The target is a bacterial HEPN domain-containing protein.

Target sequence: MLSAALNPLNPIQKLKMKHEFLTKAKENITAASLLFDNDLYNACANRVYYAAFHAAIAALANIGIDTVHSHEATQAQFVTELIRRRKVYPNHLKSYLRDLQDVRNDADYEQKSVSKKVALRQLKKATEFVELVTQEVEKNDQF

Starting minibinder sequence: QSRREIFKELGIEETSDAIRIYDAIMAYHNGKDVPDYVFTELGLSLKDKLLMKLAVYINMSDLKKLLKIGVKRNQQ

Predicted structure:
């Protein structure tokens, strides 16, 4: 049986998939900002990780890669394919997904509540990540 | 932890409005919707509703913070 990567996404389906995940990424930034403004920093850290995660899926779809949507595979493919191989994104993004995920995971422990300073830093990282992916997706949306 | 215990811990009077706010937050936390008229009756804005809808992403310790926010805004 052929893998889904060989066969299933025509150009229209790829366009829809990258835009759907980019939309979700932007919605998660909006949610994270609202949570931050209301001092809900653990939830903010959760949403900013998922914003960046969904943006990475959109970025991979933008170059024709349909990830399996696992956290580990998506992070590895983004760094390998988009930063190292194709040099689409700046090197300082290499650790962003892992750093965001680590803070999200720390927020799952009551003794390690996310501070305002950390939440703001994470919100800024995720916002930059989503903005850079948005710019690249929009460059590639010519007709 | 029960609603009554949470209210006592947070110093919240068990008014019908406070109970409705708690129920709305718990409904969102459990992935259920809450009709707009509930927020209108509680004197809560669309922005308050949007914040409470994010309860689906919020753990129990932060849900207490959200409850306090909702009760405070209901009293304004």
């Amino acid at each position: 049986m052929l893998s889904a990567a060989l066969n299933p996404l025509n150009p229209i389906q790829k366009l829809k998939m990258k835009h759907e995940f980019l939309t979700k990424a932007k919605e998660n930034i909006t949610a994270a900002s609202l949570l931050f403004d209301n001092d809900l920093y653990n939830a903010c850290a959760n949403r900013v990780y998922y914003a960046a995660f969904h943006a990475a899926i959109a970025a991979l779809a933008n170059i024709g890669i349909d990830t399996v949507h696992s956290h580990e595979a998506t992070q590895a493919q983004f760094v390998t394919e988009l930063i190292r191989r194709r040099k689409v994104y700046p090197n300082h993004l290499k650790s962003y997904l892992r750093d965001l995920q680590d803070v999200r995971n720390d927020a799952d422990y009551e003794q390690k509540s996310v501070s305002k300073k950390v939440a703001l830093r994470q919100l800024k990282k995720a916002t930059e990540f989503v903005e850079l992916v948005t710019q690249e997706v929009e460059k590639n949306d010519q007709f | 932890q029960s609603r009554r215990e949470i209210f006592k811990e947070l110093g919240i009077e068990e008014t019908s409005d406070a109970i409705r706010i708690y129920d709305a937050i718990m409904a969102y936390h459990n992935g259920k919707d809450v009709p707009d008229y509930v927020f209108t009756e509680l004197g809560l804005s669309l922005k308050d509703k949007l914040l409470m809808k994010l309860a689906v992403y919020i753990n129990m310790s932060d849900l207490k913070k959200l409850l306090k926010i909702g009760v405070k805004r209901n009293q304004q």

All structures and effects on binding are a prediction model's estimates, presumably reasonable but not measured.

The first candidate, L51→Y, is far inferior by the score to the starting design, which remains the parent. Binder L51, in helix 4, rests against target L34 and N38. With tyrosine there, the binder cannot be placed reliably, suggesting that the ring is too bulky for a site that accommodates leucine.

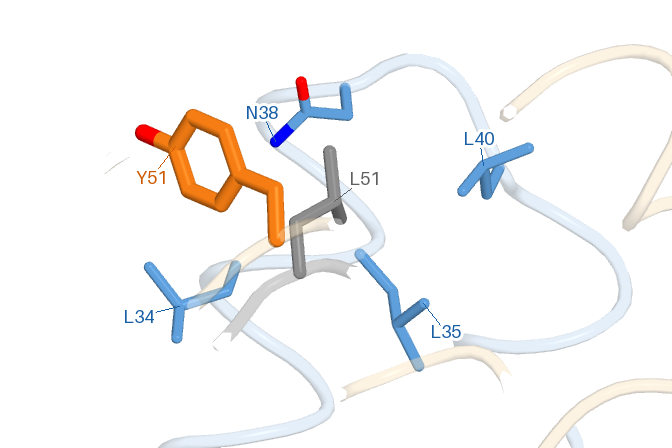
Binder L51→Y near target L34, L35, N38 and L40, with the old side chain in gray, the new one in orange and target residues in blue. Only one of the repeated predictions is pictured each time, with dashes for its possible hydrogen bonds; the discussion ignores those that don't recur across predictions.

With N59→F/D62→L, predicted binding is much weaker. In the parent, loop residue N59 only grazes target A107, while D62 in helix 5 lies against target L40. The candidate has no dependable binding mode. Either polar position may be unsuited to its hydrophobic replacement, but the pair does not separate the two effects.

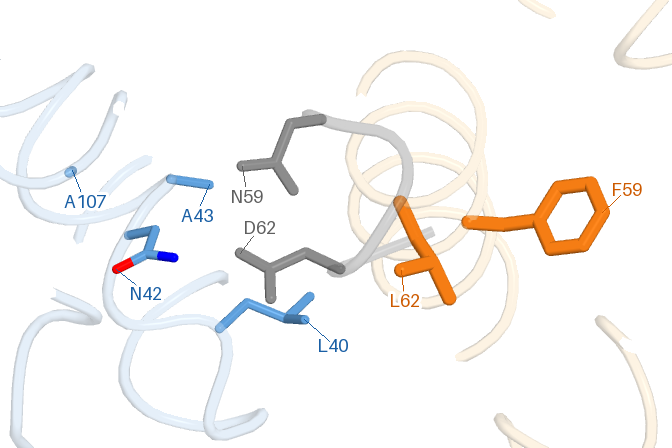
N59→F/D62→L superimposed on the parent's pose, with target L40, N42, A43 and A107.

L54→M is far inferior by the score. Leucine in binder helix 4 covers a hydrophobic patch formed by target A31, L34 and L35, and methionine reaches the same residues. The contacts do not explain the loss, although branched leucine may fit more snugly than a flexible chain.

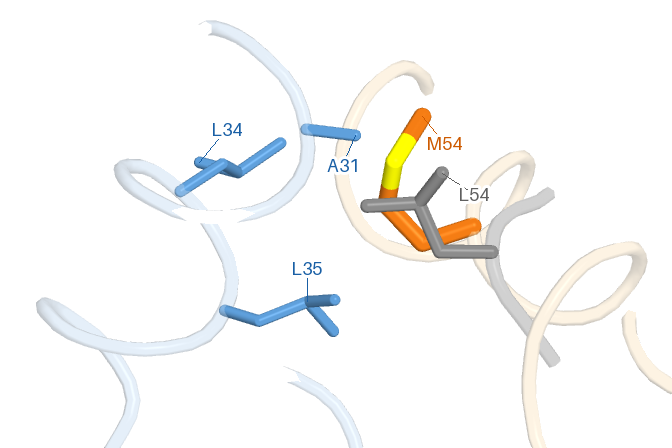
L54→M beside target A31, L34 and L35.

L50→V/Y57→R gives much weaker predicted binding. In the parent's helix 4, L50 is marginally in contact with target L34 and Y57 lies against target R47; the candidate's placement is uncertain. An arginine facing R47 would bring like charges together, a plausible cause, though the valine may also contribute.

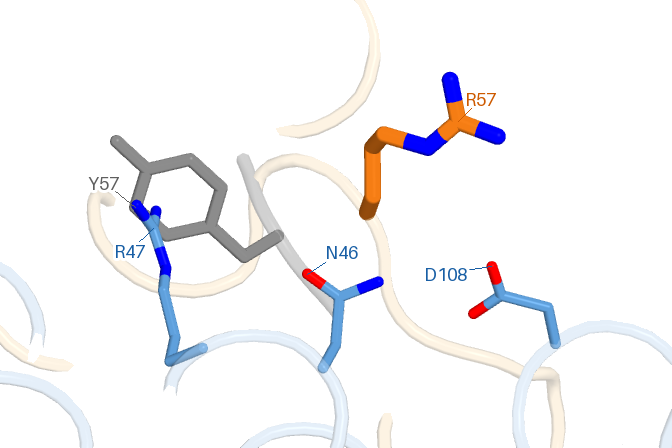
Y57→R with target N46, R47 and D108.

The candidate E5→D/D23→Y is inferior by the score. These positions, in binder helices 1 and 2, make no persistent contact with the target before or after substitution, so the interface offers no direct explanation.

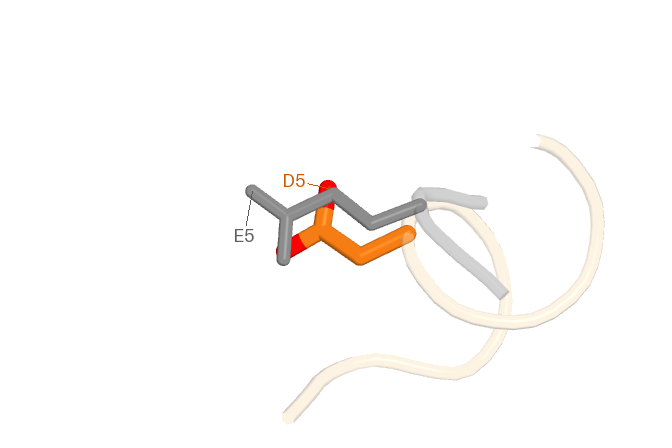
E5→D, with no target residue near enough to be drawn.

Predicted binding is weaker for L50→M/L66→F. Binder position 50 stays at the edge of target L34. In helix 5, L66 only brushes target L40, whereas phenylalanine settles against both L35 and L40. The added hydrophobic contact brings no net benefit, perhaps because the ring or the accompanying methionine carries a conformational cost.

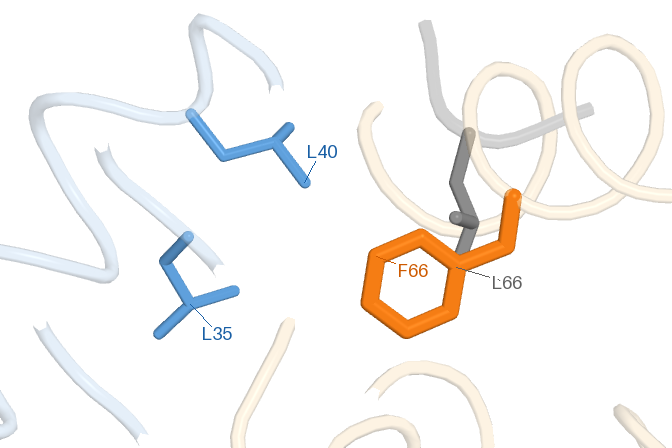
L66→F next to target L35 and L40.

L54→Y/N59→K is comparable to the parent by the score and is not retained. Tyrosine at binder position 54 keeps target A31 but exchanges L34 and L35 for R47. Where N59 only skimmed target A107, lysine lies along target N42 and hydrogen-bonds to the backbone of A107 and E110. Elsewhere, binder L51 gains target L35 and binder K65 bonds to the backbone of target D39, while binder Y57 loses target R47. The gains and losses may cancel.

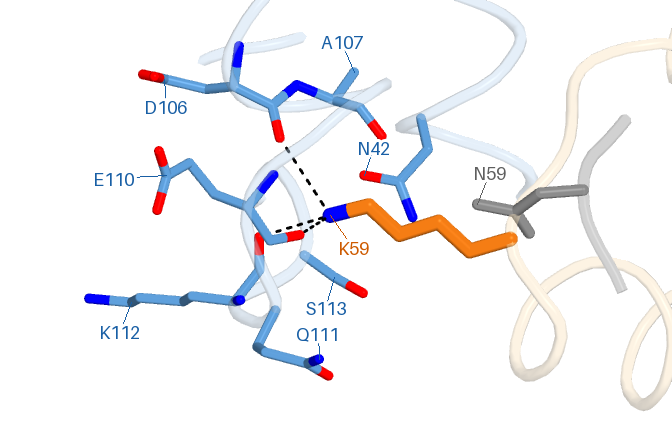
N59→K among target residues including N42, A107 and E110.

For D62→I, predicted binding is much weaker. The parent's aspartate contacts target L40, but isoleucine leaves the binder without a well-defined position. Despite the neighboring leucine, this site appears to prefer a polar group, and a β-branched residue may also be unfavorable in helix 5.

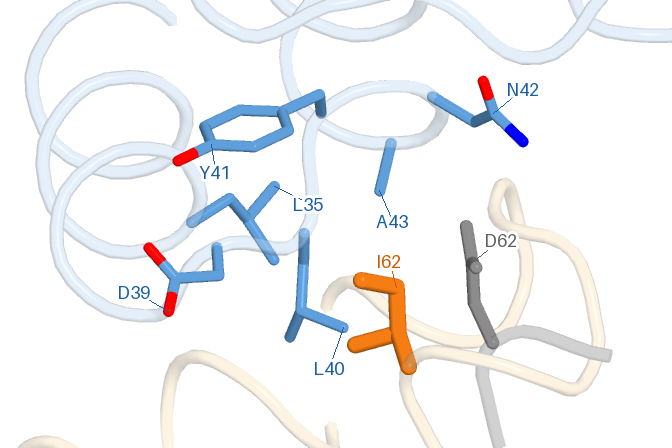
D62→I superimposed on the parent's pose, with target L35 and D39 through A43.

With D62→E, predicted binding is much stronger, and this candidate becomes the parent. Glutamate keeps the contact with target L40, adds N42, and hydrogen-bonds to the backbone of target Y41, N42 and A43, although binder L54 loses target L34. Y41 through A43 begin a target helix, where backbone NH groups are typically free and the helix dipole favors negative charge. The extra methylene probably lets the carboxylate cap a helix end that aspartate cannot reach.

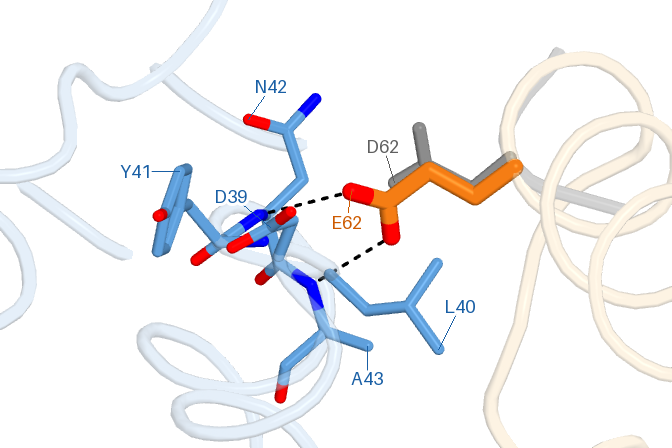
D62→E with target D39, L40, Y41, N42 and A43.

I58→Y/E62→L is far inferior to the new parent by the score. Binder loop residue I58 contacts target L35 in this parent; tyrosine instead meets target R47, which binder Y57 loses. Leucine at position 62 touches target L40 and A43, but its side chain cannot form the backbone hydrogen bonds. Both the missing cap and competition for R47 could contribute.

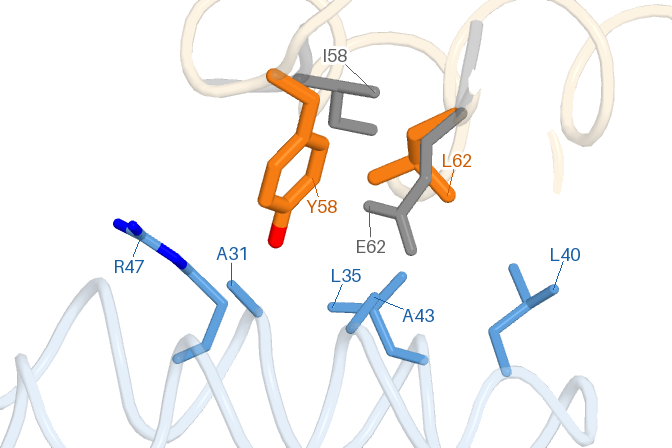
I58→Y/E62→L with target A31, L35, L40, A43 and R47, the parent superimposed on the candidate's pose.

L50→M/R73→Q leaves predicted binding essentially unchanged, and the parent is kept. Methionine, like leucine, makes only glancing contact with target L34. Binder R73 in helix 5 hydrogen-bonds to target N38, whereas glutamine has no lasting target contact. That bond seems dispensable, unless the methionine compensates for it.

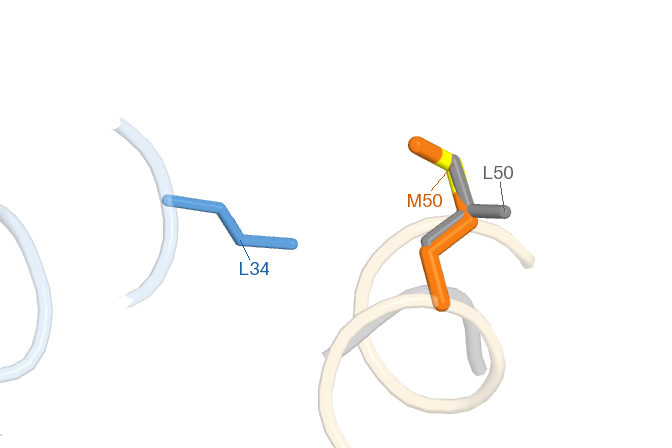
L50→M beside target L34.

By the score, Y57→Q is far inferior. Glutamine fails to maintain the tyrosine's contact with target R47, and neighboring contacts shift: binder L50 gains target L34, binder L51 trades target L34 for L35 and L40, and binder I58 loses target L35. The aromatic ring probably offers the arginine a flat surface and helps hold helix 4 in register.

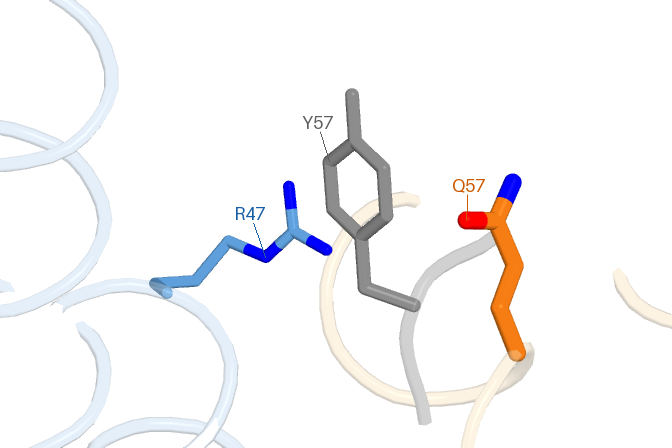
Y57→Q with target R47.

L51→A makes predicted binding much weaker. The parent's leucine sits against target L34 and N38, and with alanine no reliable complex emerges. Together with the tyrosine result, this suggests that position 51 can be too small as well as too large.

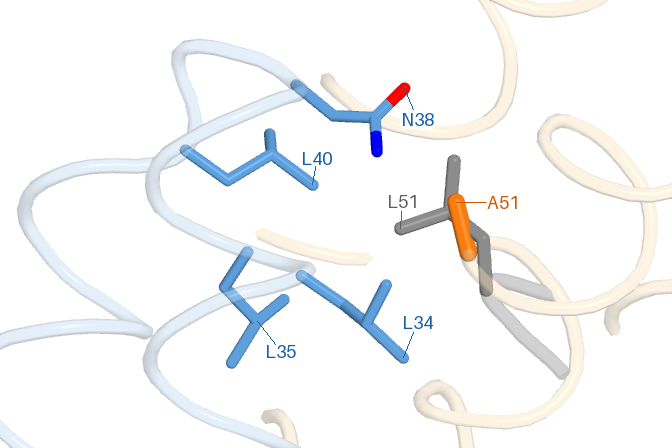
L51→A near target L34, L35, N38 and L40.

The E62→H candidate is far inferior by the score. Glutamate contacts target L40 and N42 and bonds to the backbone of Y41 through A43, whereas histidine leaves the binding mode unresolved. Polarity alone appears insufficient, presumably because an imidazole ring has neither the charge nor the geometry of a carboxylate.

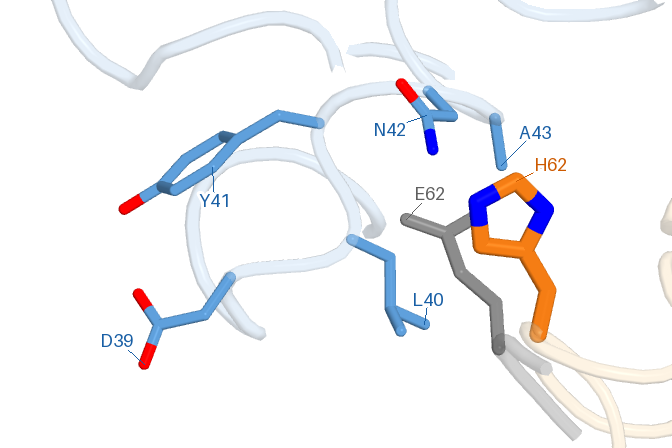
E62→H alongside target D39 through A43.

I58→M/G70→I is superior by the score and becomes the parent. Binder position 58 moves from target L35 to L40, while position 70 in helix 5 has no persistent target contact in either form. Binder Y57 gains a hydrogen bond to target R47, and binder E62 gains contact with target A43 but gives up its bond to Y41. Binder K47 draws back from target L34. Methionine may let the interface settle, and replacing glycine may stabilize helix 5, but neither substitution is tested alone.

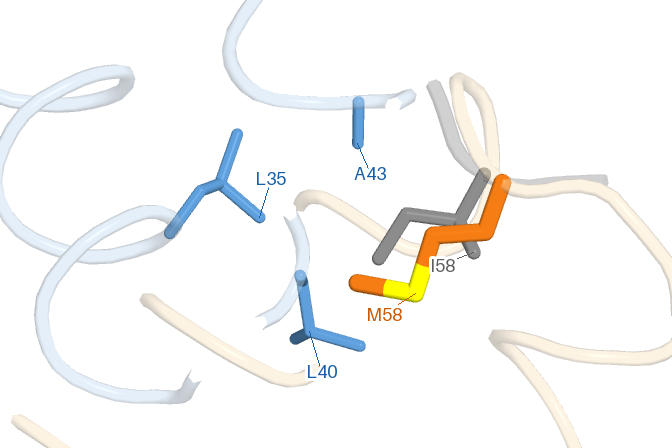
I58→M with target L35, L40 and A43.

Predicted binding is much weaker with Y57→S/M58→Q. The parent's Y57 both lies against and hydrogen-bonds to target R47, and its M58 contacts target L40; the candidate cannot be positioned with confidence. Serine is probably too short to stand in for tyrosine, and glutamine may be too polar beside L40, though their shares of the loss are unknown.

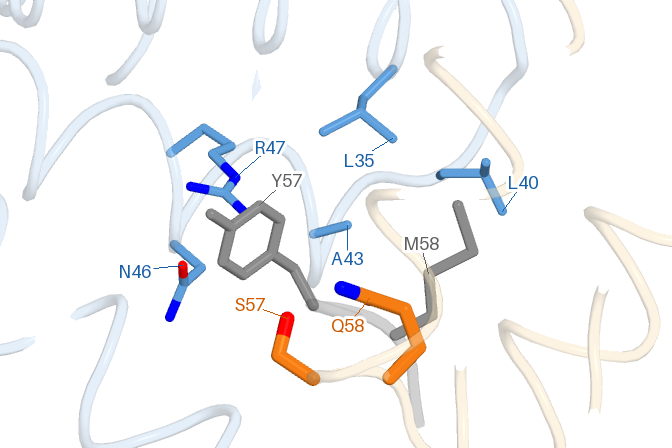
Y57→S/M58→Q among target L35, L40, A43, N46 and R47.

L51→V proves far inferior by the score. In this parent the leucine spans target L34, N38 and L40, while valine retains only L34 and N38. Binder L54 regains target L34, but binder Y57 loses its hydrogen bond to target R47. The shorter, β-branched side chain may underfill the site and shift helix 4.

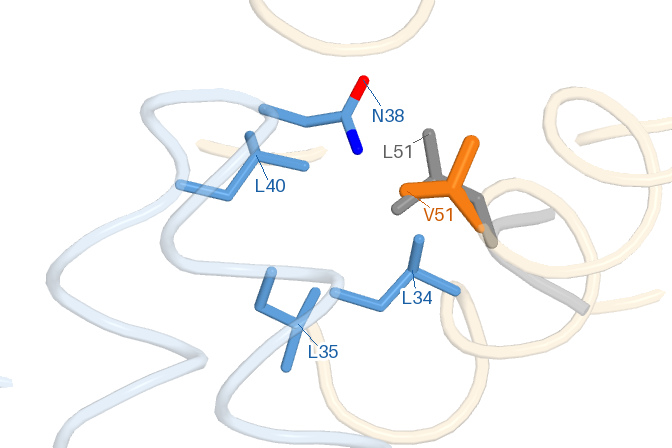
L51→V beside target L34, L35, N38 and L40.

For K47→L/L51→F, predicted binding is much weaker. In the parent's helix 4, K47 only just reaches target L34, and L51 contacts target L34, N38 and L40. The candidate adopts no trustworthy pose. Crowding by the ring would agree with the tyrosine result at position 51, although an effect of K47→L cannot be excluded.

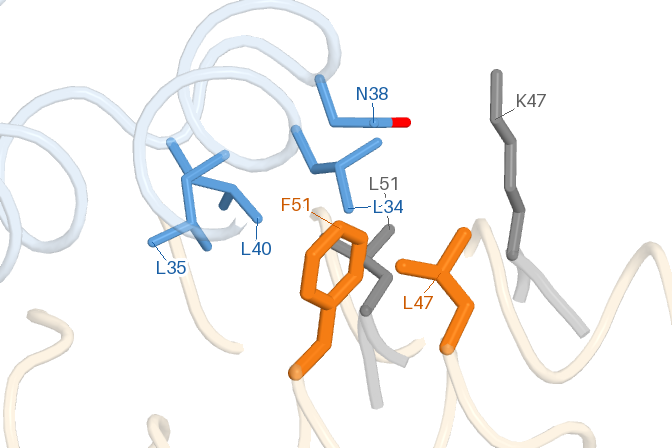
K47→L/L51→F with target L34, L35, N38 and L40.

The best design overall carries I58→M/D62→E/G70→I. It is far superior to the starting design by the score, and its interface is predicted with confidence.

Final sequence: QSRREIFKELGIEETSDAIRIYDAIMAYHNGKDVPDYVFTELGLSLKDKLLMKLAVYMNMSELKKLLKIIVKRNQQ

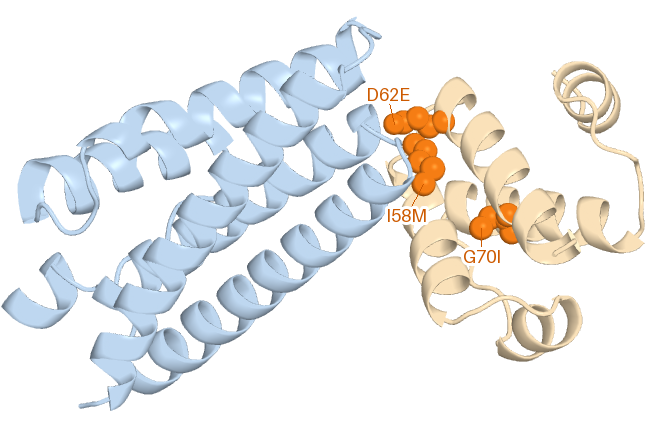
The whole final complex, with the target in pale blue, the binder in pale orange and the side chains of I58→M/D62→E/G70→I as orange spheres.

The predictions favor a binder that covers the target's hydrophobic A31, L34, L35 and L40 while presenting a carboxylate to the backbone at N42 and A43. Glutamate at binder position 62 supplies that group and is the only gain traced to a single substitution; aspartate, isoleucine and histidine are all far inferior there. In helix 4, the preferred residues are leucine at 51, against target L34, N38 and L40, leucine at 54, against target A31 and L35, and tyrosine at 57, against target R47. Methionine at 58, beside target L40, is favored as a pair with isoleucine at 70. Binder K65 contacts target L40 and the backbone of D39 but is not varied, and the bond from binder R73 to target N38 appears optional.

The predictions disfavor smaller or aromatic residues at binder position 51, methionine at 54, loss of the ring at 57 and loss of the acid at 62. Additional contacts do not by themselves strengthen predicted binding, which seems to depend more on the reach and shape of these central side chains.